The most distinctive residue at this site is the serine of the Asp-Ser-Leu motif, where acyl carrier proteins carry their phosphopantetheine arm. The target was an acyl carrier protein from Acidobacteriota, and the design was a helical minibinder of 75 residues. All structures and binding effects here were computed, and none was measured at the bench.

Target sequence: MNVAEKIIEIIVREQHIEPGKVTLDSTFAELGIDSLDGVNILFALEEEFKIDIPDSVAQNMKTIRQVVDSLTRVLEGKDISDLVELAKGGAPAANT

Starting binder: SLEEIERYIKLLKGFIELLRELKAEGTPKAKKRIKKAIIFVEGLMAEIRAKPEVAKNPELQALFKEVEELIKSLQ

Co-folded model of the target and the binder:
């Protein structure tokens, strides 16, 4: 399951939304997700991925696409750091 | 509109409840969550204030004061 699919799964679960109603272009407003729901979704995402979403990023999460794009960038930073550290530590550099 | 005002009232009350619950929990995780929750409720209040016809509602004004006092107590 890719990151985008996992994020959507968490939002669907937390908000009890019908599967298939959520697309990347869905807004929180269209899905009935208010700002209080939004903060609880943020908490669930931080817990699931074990990350601390920067405050500036959290303020701009209004659509499913924005959530996916923002978290993917945060997680890419985490993944890249892990790969760089593995390469320095003797991990094969050819398969990243 | 009256529905919009009622929705904002419900939201502000919900944030107050969330912040009080996190304050009572008192863990390091809860303290980090308070910071995020403050960002969201301040954003909500700014959204409401951008609508003067809505913002003048007396119950919303009372809730703004309650939220602001709660945030001050959390710092």

Each step modified the parent sequence, meaning the best design up to that point.

The first step combined p.Gly14Trp in binder helix 1 with p.Leu44Ser in helix 2, where the old residues only grazed target Leu36 and Ser35, respectively. Predicted recognition deteriorated sharply. Trp14 reached target Val39 and Asn40, and Ser44 hydrogen-bonded to Ser35, but binder Leu11 and Phe15 lost contacts, suggesting that the added bulk displaced helix 1. Neither replacement was kept.

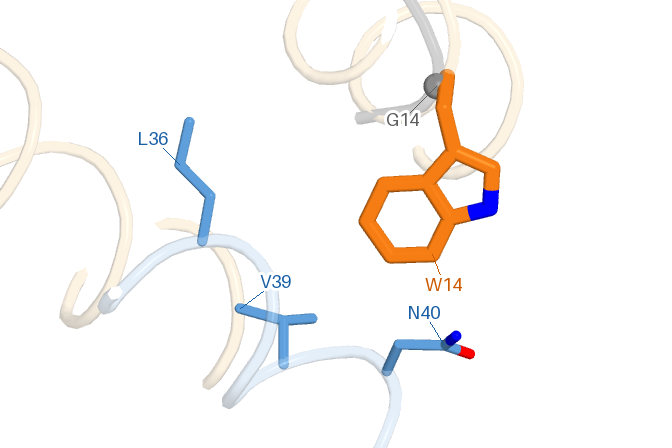
Replacement p.Gly14Trp near target Leu36, Val39 and Asn40, with the old binder overlaid on the new pose (old residue gray, new orange, target blue). Here and below, any dashes link polar atoms that lie close in one sampled model; the text goes by what most predictions agree on, which may be fewer bonds.

Next came p.Gly43Asp and p.Leu74Val, at positions with no steady target contact. They made for a better predicted binder and were carried forward. Asp43 formed a salt bridge with target Lys62, the likelier source of the gain, since Val74 in helix 4 stayed out of contact.

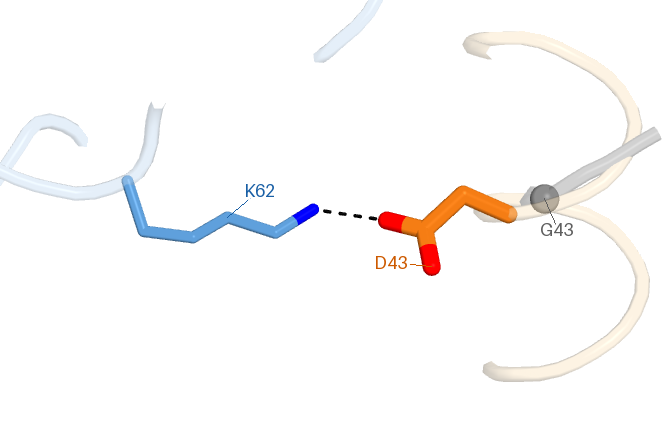
Replacement p.Gly43Asp with target Lys62.

Binder Leu11 lay against target Asp34, and Lys29 paired with target Glu47. Introduced together, p.Leu11Phe and p.Lys29Thr were a setback for modelled binding and were dropped. Phe11 still met Asp34, but Thr29 hardly reached Glu47, so the lost charge pair probably mattered.

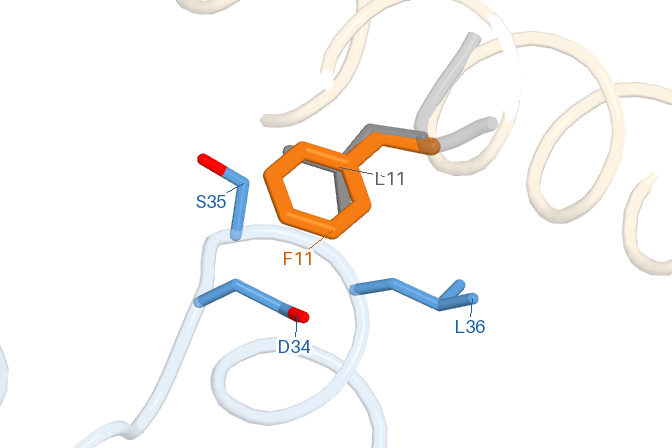
Replacement p.Leu11Phe beside target Asp34, Ser35 and Leu36.

The following step made p.Phe15Leu, p.Leu18Met and p.Arg33Phe. Phe15 had covered target Ser35 and Leu36, the other two leaned on target Phe43, and Arg33 also paired with Glu47. Predicted recognition fell steeply, and the parent sequence stayed. The variant could not be placed reliably on the target, leaving no contacts to explain why.

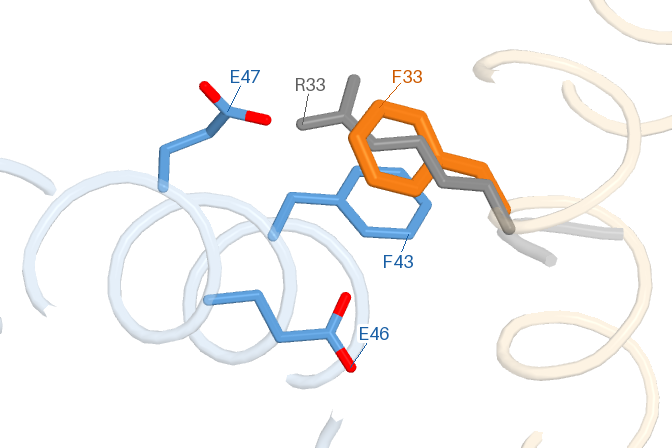
Replacement p.Arg33Phe with target Phe43, Glu46 and Glu47.

Then p.Leu11Glu and p.Lys32Arg changed the leucine against target Asp34 and a lysine that just brushed target Asp52. The pair made for a better computed binder and entered the parent sequence. Glu11 hydrogen-bonded to the side chain and backbone of target Ser35, despite the like charge of Asp34 nearby, while Arg32 formed a salt bridge with Asp52. Either could have supplied the gain.

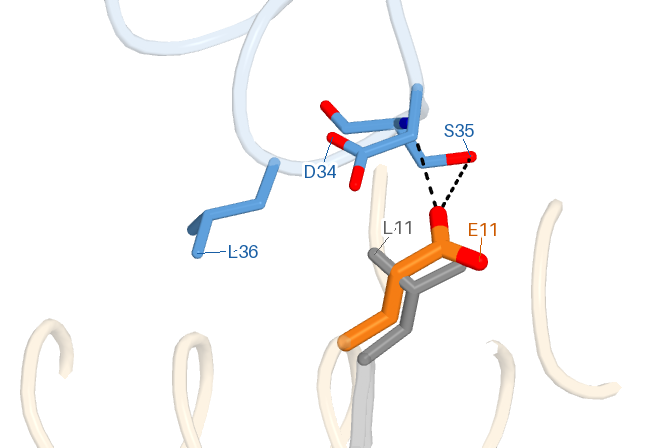
Replacement p.Leu11Glu beside target Asp34, Ser35 and Leu36.

Another step joined p.Phe15Trp, p.Arg33Glu and p.Asp43Ala. Phe15 had rested on target Ser35, Leu36 and Val39, while Arg33 and Asp43 paired with target Glu47 and Lys62. This was a large setback for predicted binding and was discarded. Trp15 kept its neighbours, but both salt bridges vanished, as did the one from binder Lys29. Placing an acid beside target Glu47 plausibly added repulsion.

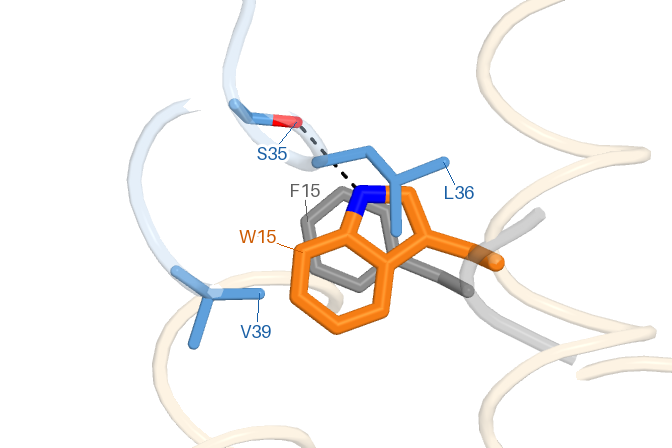
Replacement p.Phe15Trp with target Ser35, Leu36 and Val39.

With p.Glu11Ile and p.Glu53Asp, the glutamate bonded to target Ser35 changed alongside a noncontacting residue in helix 3. Modelled recognition continued essentially unaltered, and the parent sequence stood. Ile11 simply lay against target Asp34. The Glu11 hydrogen bonds thus looked dispensable, perhaps because charge repulsion had offset their value.

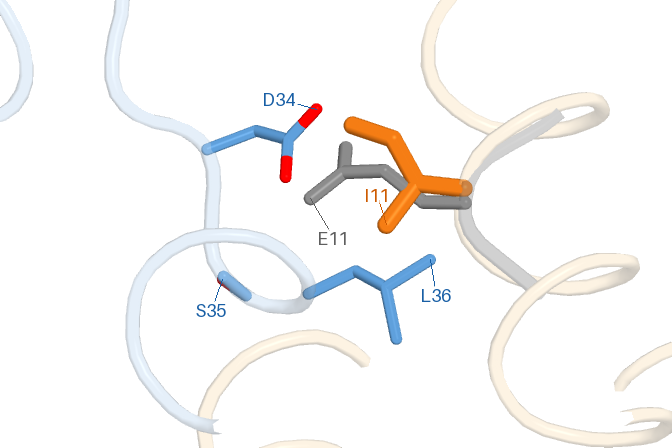
Replacement p.Glu11Ile near target Asp34, Ser35 and Leu36.

Both binder partners of target Glu47 were exchanged in p.Lys29Trp and p.Arg33Ile. These made for a far worse predicted binder and were not retained. Each new side chain touched target Phe43, and binder Arg32 found Glu46, but this apparently did not compensate for leaving Glu47 unpaired.

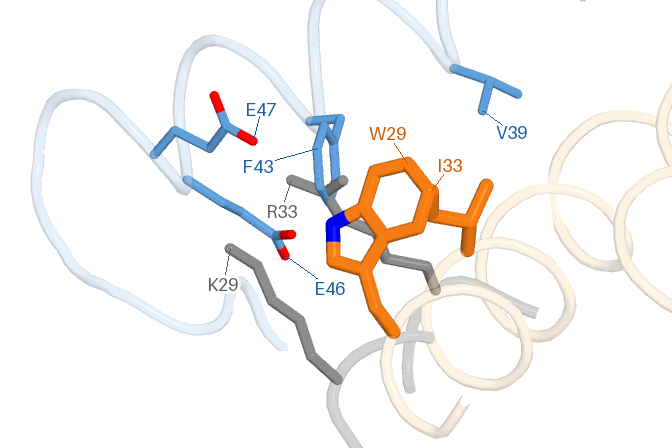
Replacements p.Arg33Ile and p.Lys29Trp with target Val39, Phe43, Glu46 and Glu47.

Of the residues changed by p.Leu2Asn, p.Phe15His and p.Arg49Glu, only Phe15 touched the target, at Ser35, Leu36 and Val39. The set was an improvement for computed binding and was adopted. His15 hydrogen-bonded to the Ser35 side chain in place of binder Glu11. Binder Leu18 gained target Val39, while binder Phe40 reached Met61 and bonded through its backbone to Ser35. A smaller, polar ring may have let the helices settle better, although it was not tested alone.

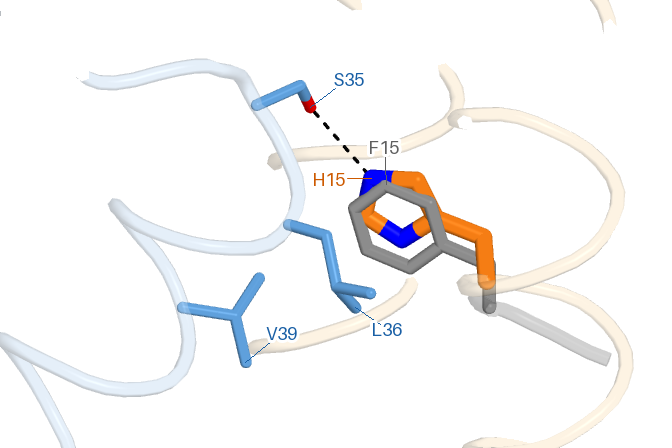
Replacement p.Phe15His with target Ser35, Leu36 and Val39.

The next pair was p.Arg33Trp and p.Lys36Asn. Arg33 had spanned target Phe43 and Glu47, while Lys36 crossed target Leu42, paired with Glu46, Asp52 and Asp55, and bonded to the Ile53 backbone. Predicted recognition deteriorated, so both were dropped. Trp33 hydrogen-bonded to Glu46 and Asn36 still held Leu42 and Ile53, but neutral side chains presumably served this acidic patch less well.

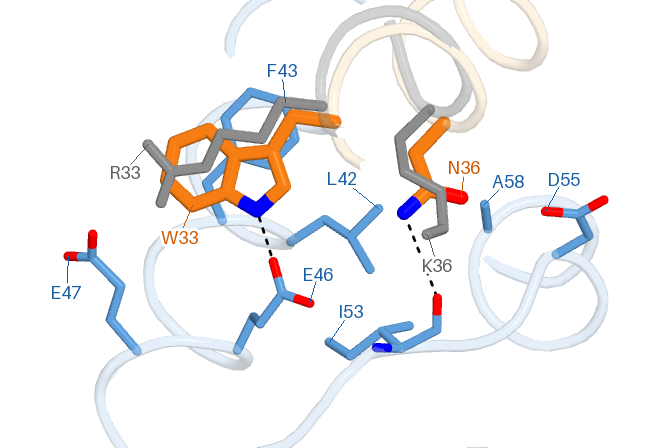
Replacements p.Lys36Asn and p.Arg33Trp among target Leu42, Phe43, Glu46, Glu47, Ile53, Asp55 and Ala58.

In p.Arg33Ala with p.Phe40Asn, the same arginine changed along with the ring nestled among target Gly38, Val39, Leu42, Ala58 and Met61. The result was a much worse modelled binder, which was set aside. No trustworthy bound arrangement emerged. Losing the ring's hydrophobic packing was a plausible cause, but could not be separated from losing the arginine.

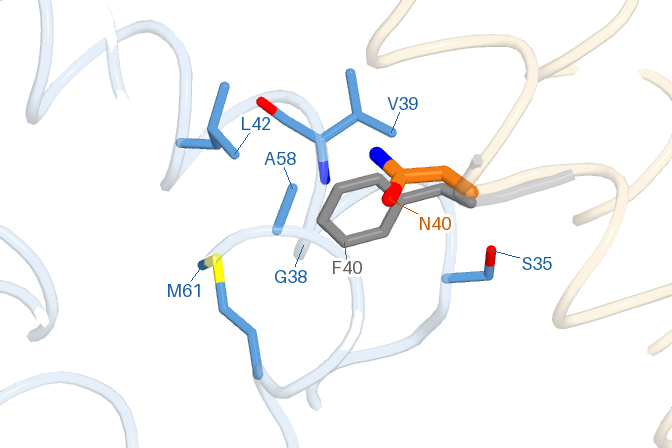
Replacement p.Phe40Asn overlaid on the earlier pose, with target Ser35, Gly38, Val39, Leu42, Ala58 and Met61.

Then p.His15Thr and p.Lys29Asn altered the partners of target Ser35 and Glu47, respectively. They were a setback for expected binding and went no further. Thr15 only skimmed target Leu36, Asn29 had no steady partner, and binder Phe40 lost Ser35 and Met61. Both new side chains were probably too short for their jobs.

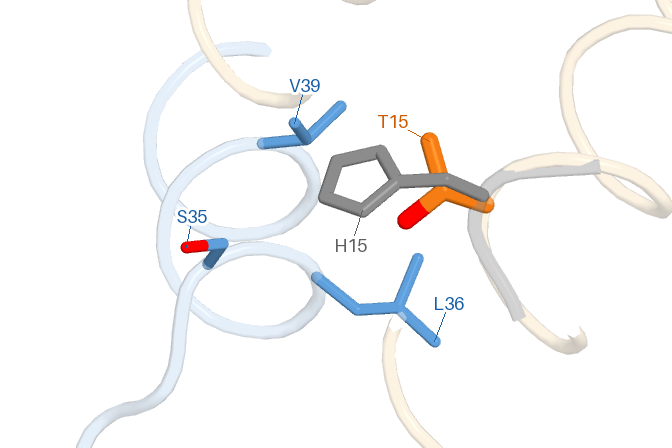
Replacement p.His15Thr near target Ser35, Leu36 and Val39.

Around target Phe43, p.Leu22Phe changed a leucine that scarcely reached the ring, and p.Arg33Lys changed the arginine lying across it toward Glu47. Predicted recognition stayed about level, leaving the parent sequence in place. Both new residues contacted Phe43, but Lys33 made no salt bridge and binder Leu18 lost target Val39 and Phe43. Gains and losses may have cancelled.

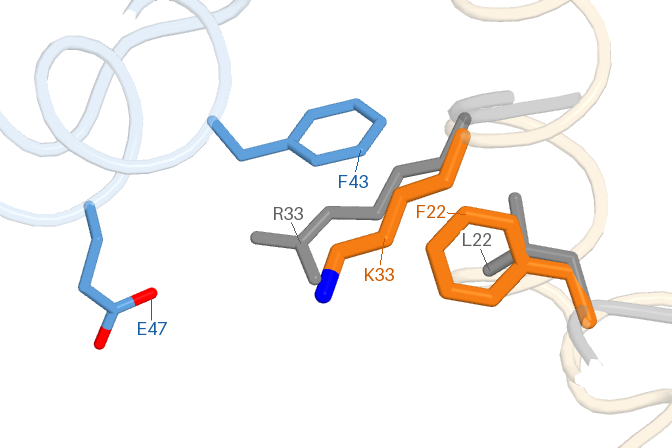
Replacements p.Arg33Lys and p.Leu22Phe with target Phe43 and Glu47.

The step with p.His15Arg and p.Lys36Ile exchanged the histidine on target Ser35 and the lysine in the target's acidic cluster. It made for a far poorer computed binder and was rejected. With no dependable model of the complex, the cause remained uncertain, though isoleucine could not have supplied the lysine's charge pairing.

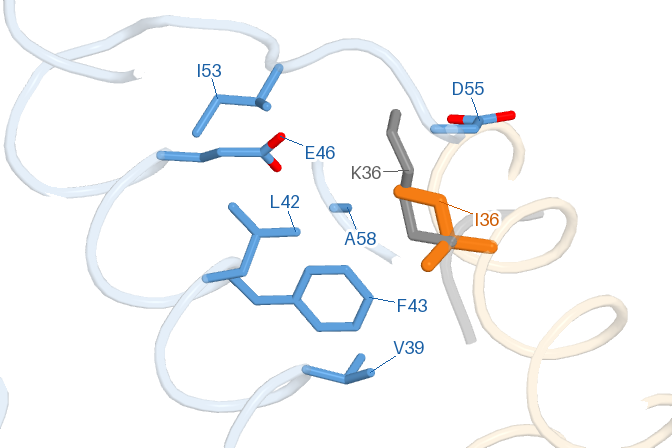
Replacement p.Lys36Ile among target Val39, Leu42, Phe43, Glu46, Ile53, Asp55 and Ala58.

Next, p.Arg33Ala accompanied p.Ile39Gly. Arg33 had engaged target Phe43 and Glu47, and Ile39 had covered target Asp55, Ala58 and Gln59. This was a major setback for predicted binding, and neither was kept. Ala33 retained only Phe43, and Gly39 offered just a backbone hydrogen bond to Gln59. Lost packing, lost charge and glycine's tendency to loosen helices could all have contributed.

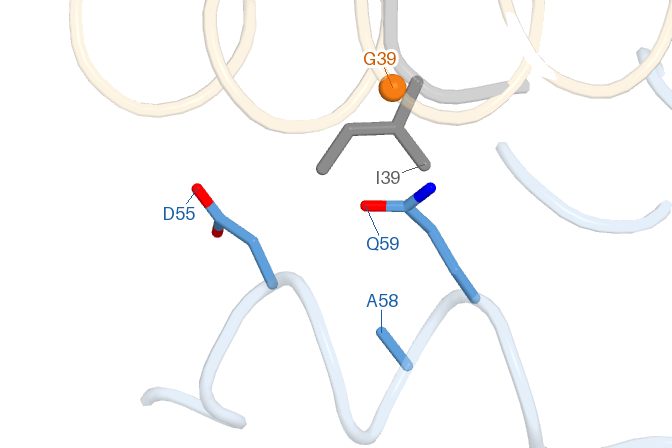
Replacement p.Ile39Gly with target Asp55, Ala58 and Gln59.

The pair p.Leu18Phe and p.Phe40Tyr changed the leucine on target Leu36, Val39 and Phe43 and the ring that reached target Met61. Modelled recognition deteriorated greatly, and the parent sequence was retained. Phe18 kept the same neighbours, whereas Tyr40 lost Met61 and bonded to the backbone of target Ala58, which binder Ile39 no longer touched. A hydroxyl in a greasy hollow, or crowding at position 18, might have been responsible.

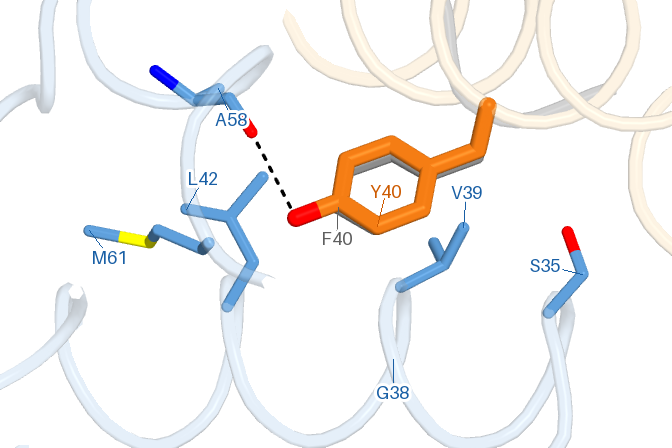
Replacement p.Phe40Tyr among target Ser35, Gly38, Val39, Leu42, Ala58 and Met61.

In p.His15Tyr, p.Leu22Thr and p.Ile39Asn, the outgoing histidine had bonded to target Ser35, the leucine had grazed Phe43, and the isoleucine had covered Asp55, Ala58 and Gln59. These made for a much worse predicted binder and were not adopted. Tyr15 and Asn39 added hydrogen bonds, but Thr22 made no steady contact, binder Leu18 lost target Leu36 and Val39, and binder Phe40 lost its bond to Ser35. The polar gains apparently did not repay the disturbed packing.

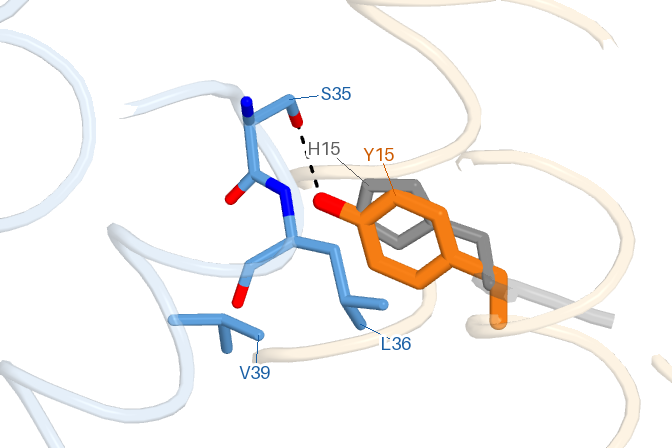
Replacement p.His15Tyr beside target Ser35, Leu36 and Val39.

The best design overall came from the ninth step and was predicted to bind far better than the start. It carried p.Leu2Asn, p.Leu11Glu, p.Phe15His, p.Lys32Arg, p.Gly43Asp, p.Arg49Glu and p.Leu74Val, and its interface was modelled with confidence.

Final binder: SNEEIERYIKELKGHIELLRELKAEGTPKAKRRIKKAIIFVEDLMAEIEAKPEVAKNPELQALFKEVEELIKSVQ

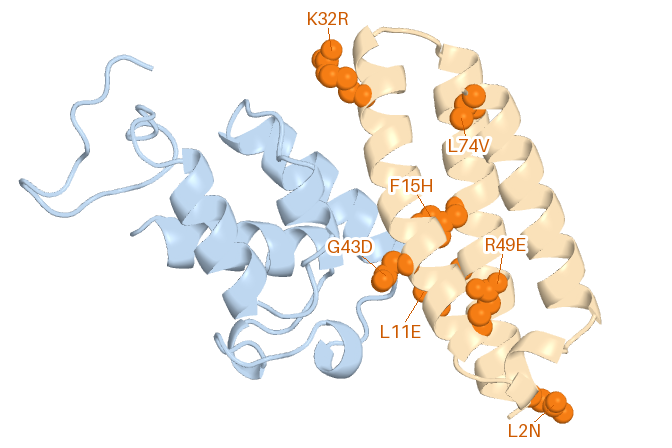
The whole final complex, with the target pale blue, the binder pale orange and side chains differing from the start as orange spheres.

The predictions favored a hydrophobic centre edged with matching charges, although replacements always came in groups, so individual roles remained inferences. At the centre, binder Phe40 sat between target Val39, Leu42, Ala58 and Met61, supported by the aliphatic binder residues Leu18 and Ile39. Around it, the preferred binder residues were positive Lys29, Arg32, Arg33 and Lys36 facing target Glu46, Glu47, Asp52 and Asp55, negative Asp43 facing target Lys62, and the compact, hydrogen-bonding ring of His15 at target Ser35. Binder position 11 tolerated either glutamate or isoleucine. The predictions disfavored designs that neutralized or reversed the basic residues of helix 2, put polar side chains at binder positions 39 or 40, or traded close packing for extra hydrogen bonds.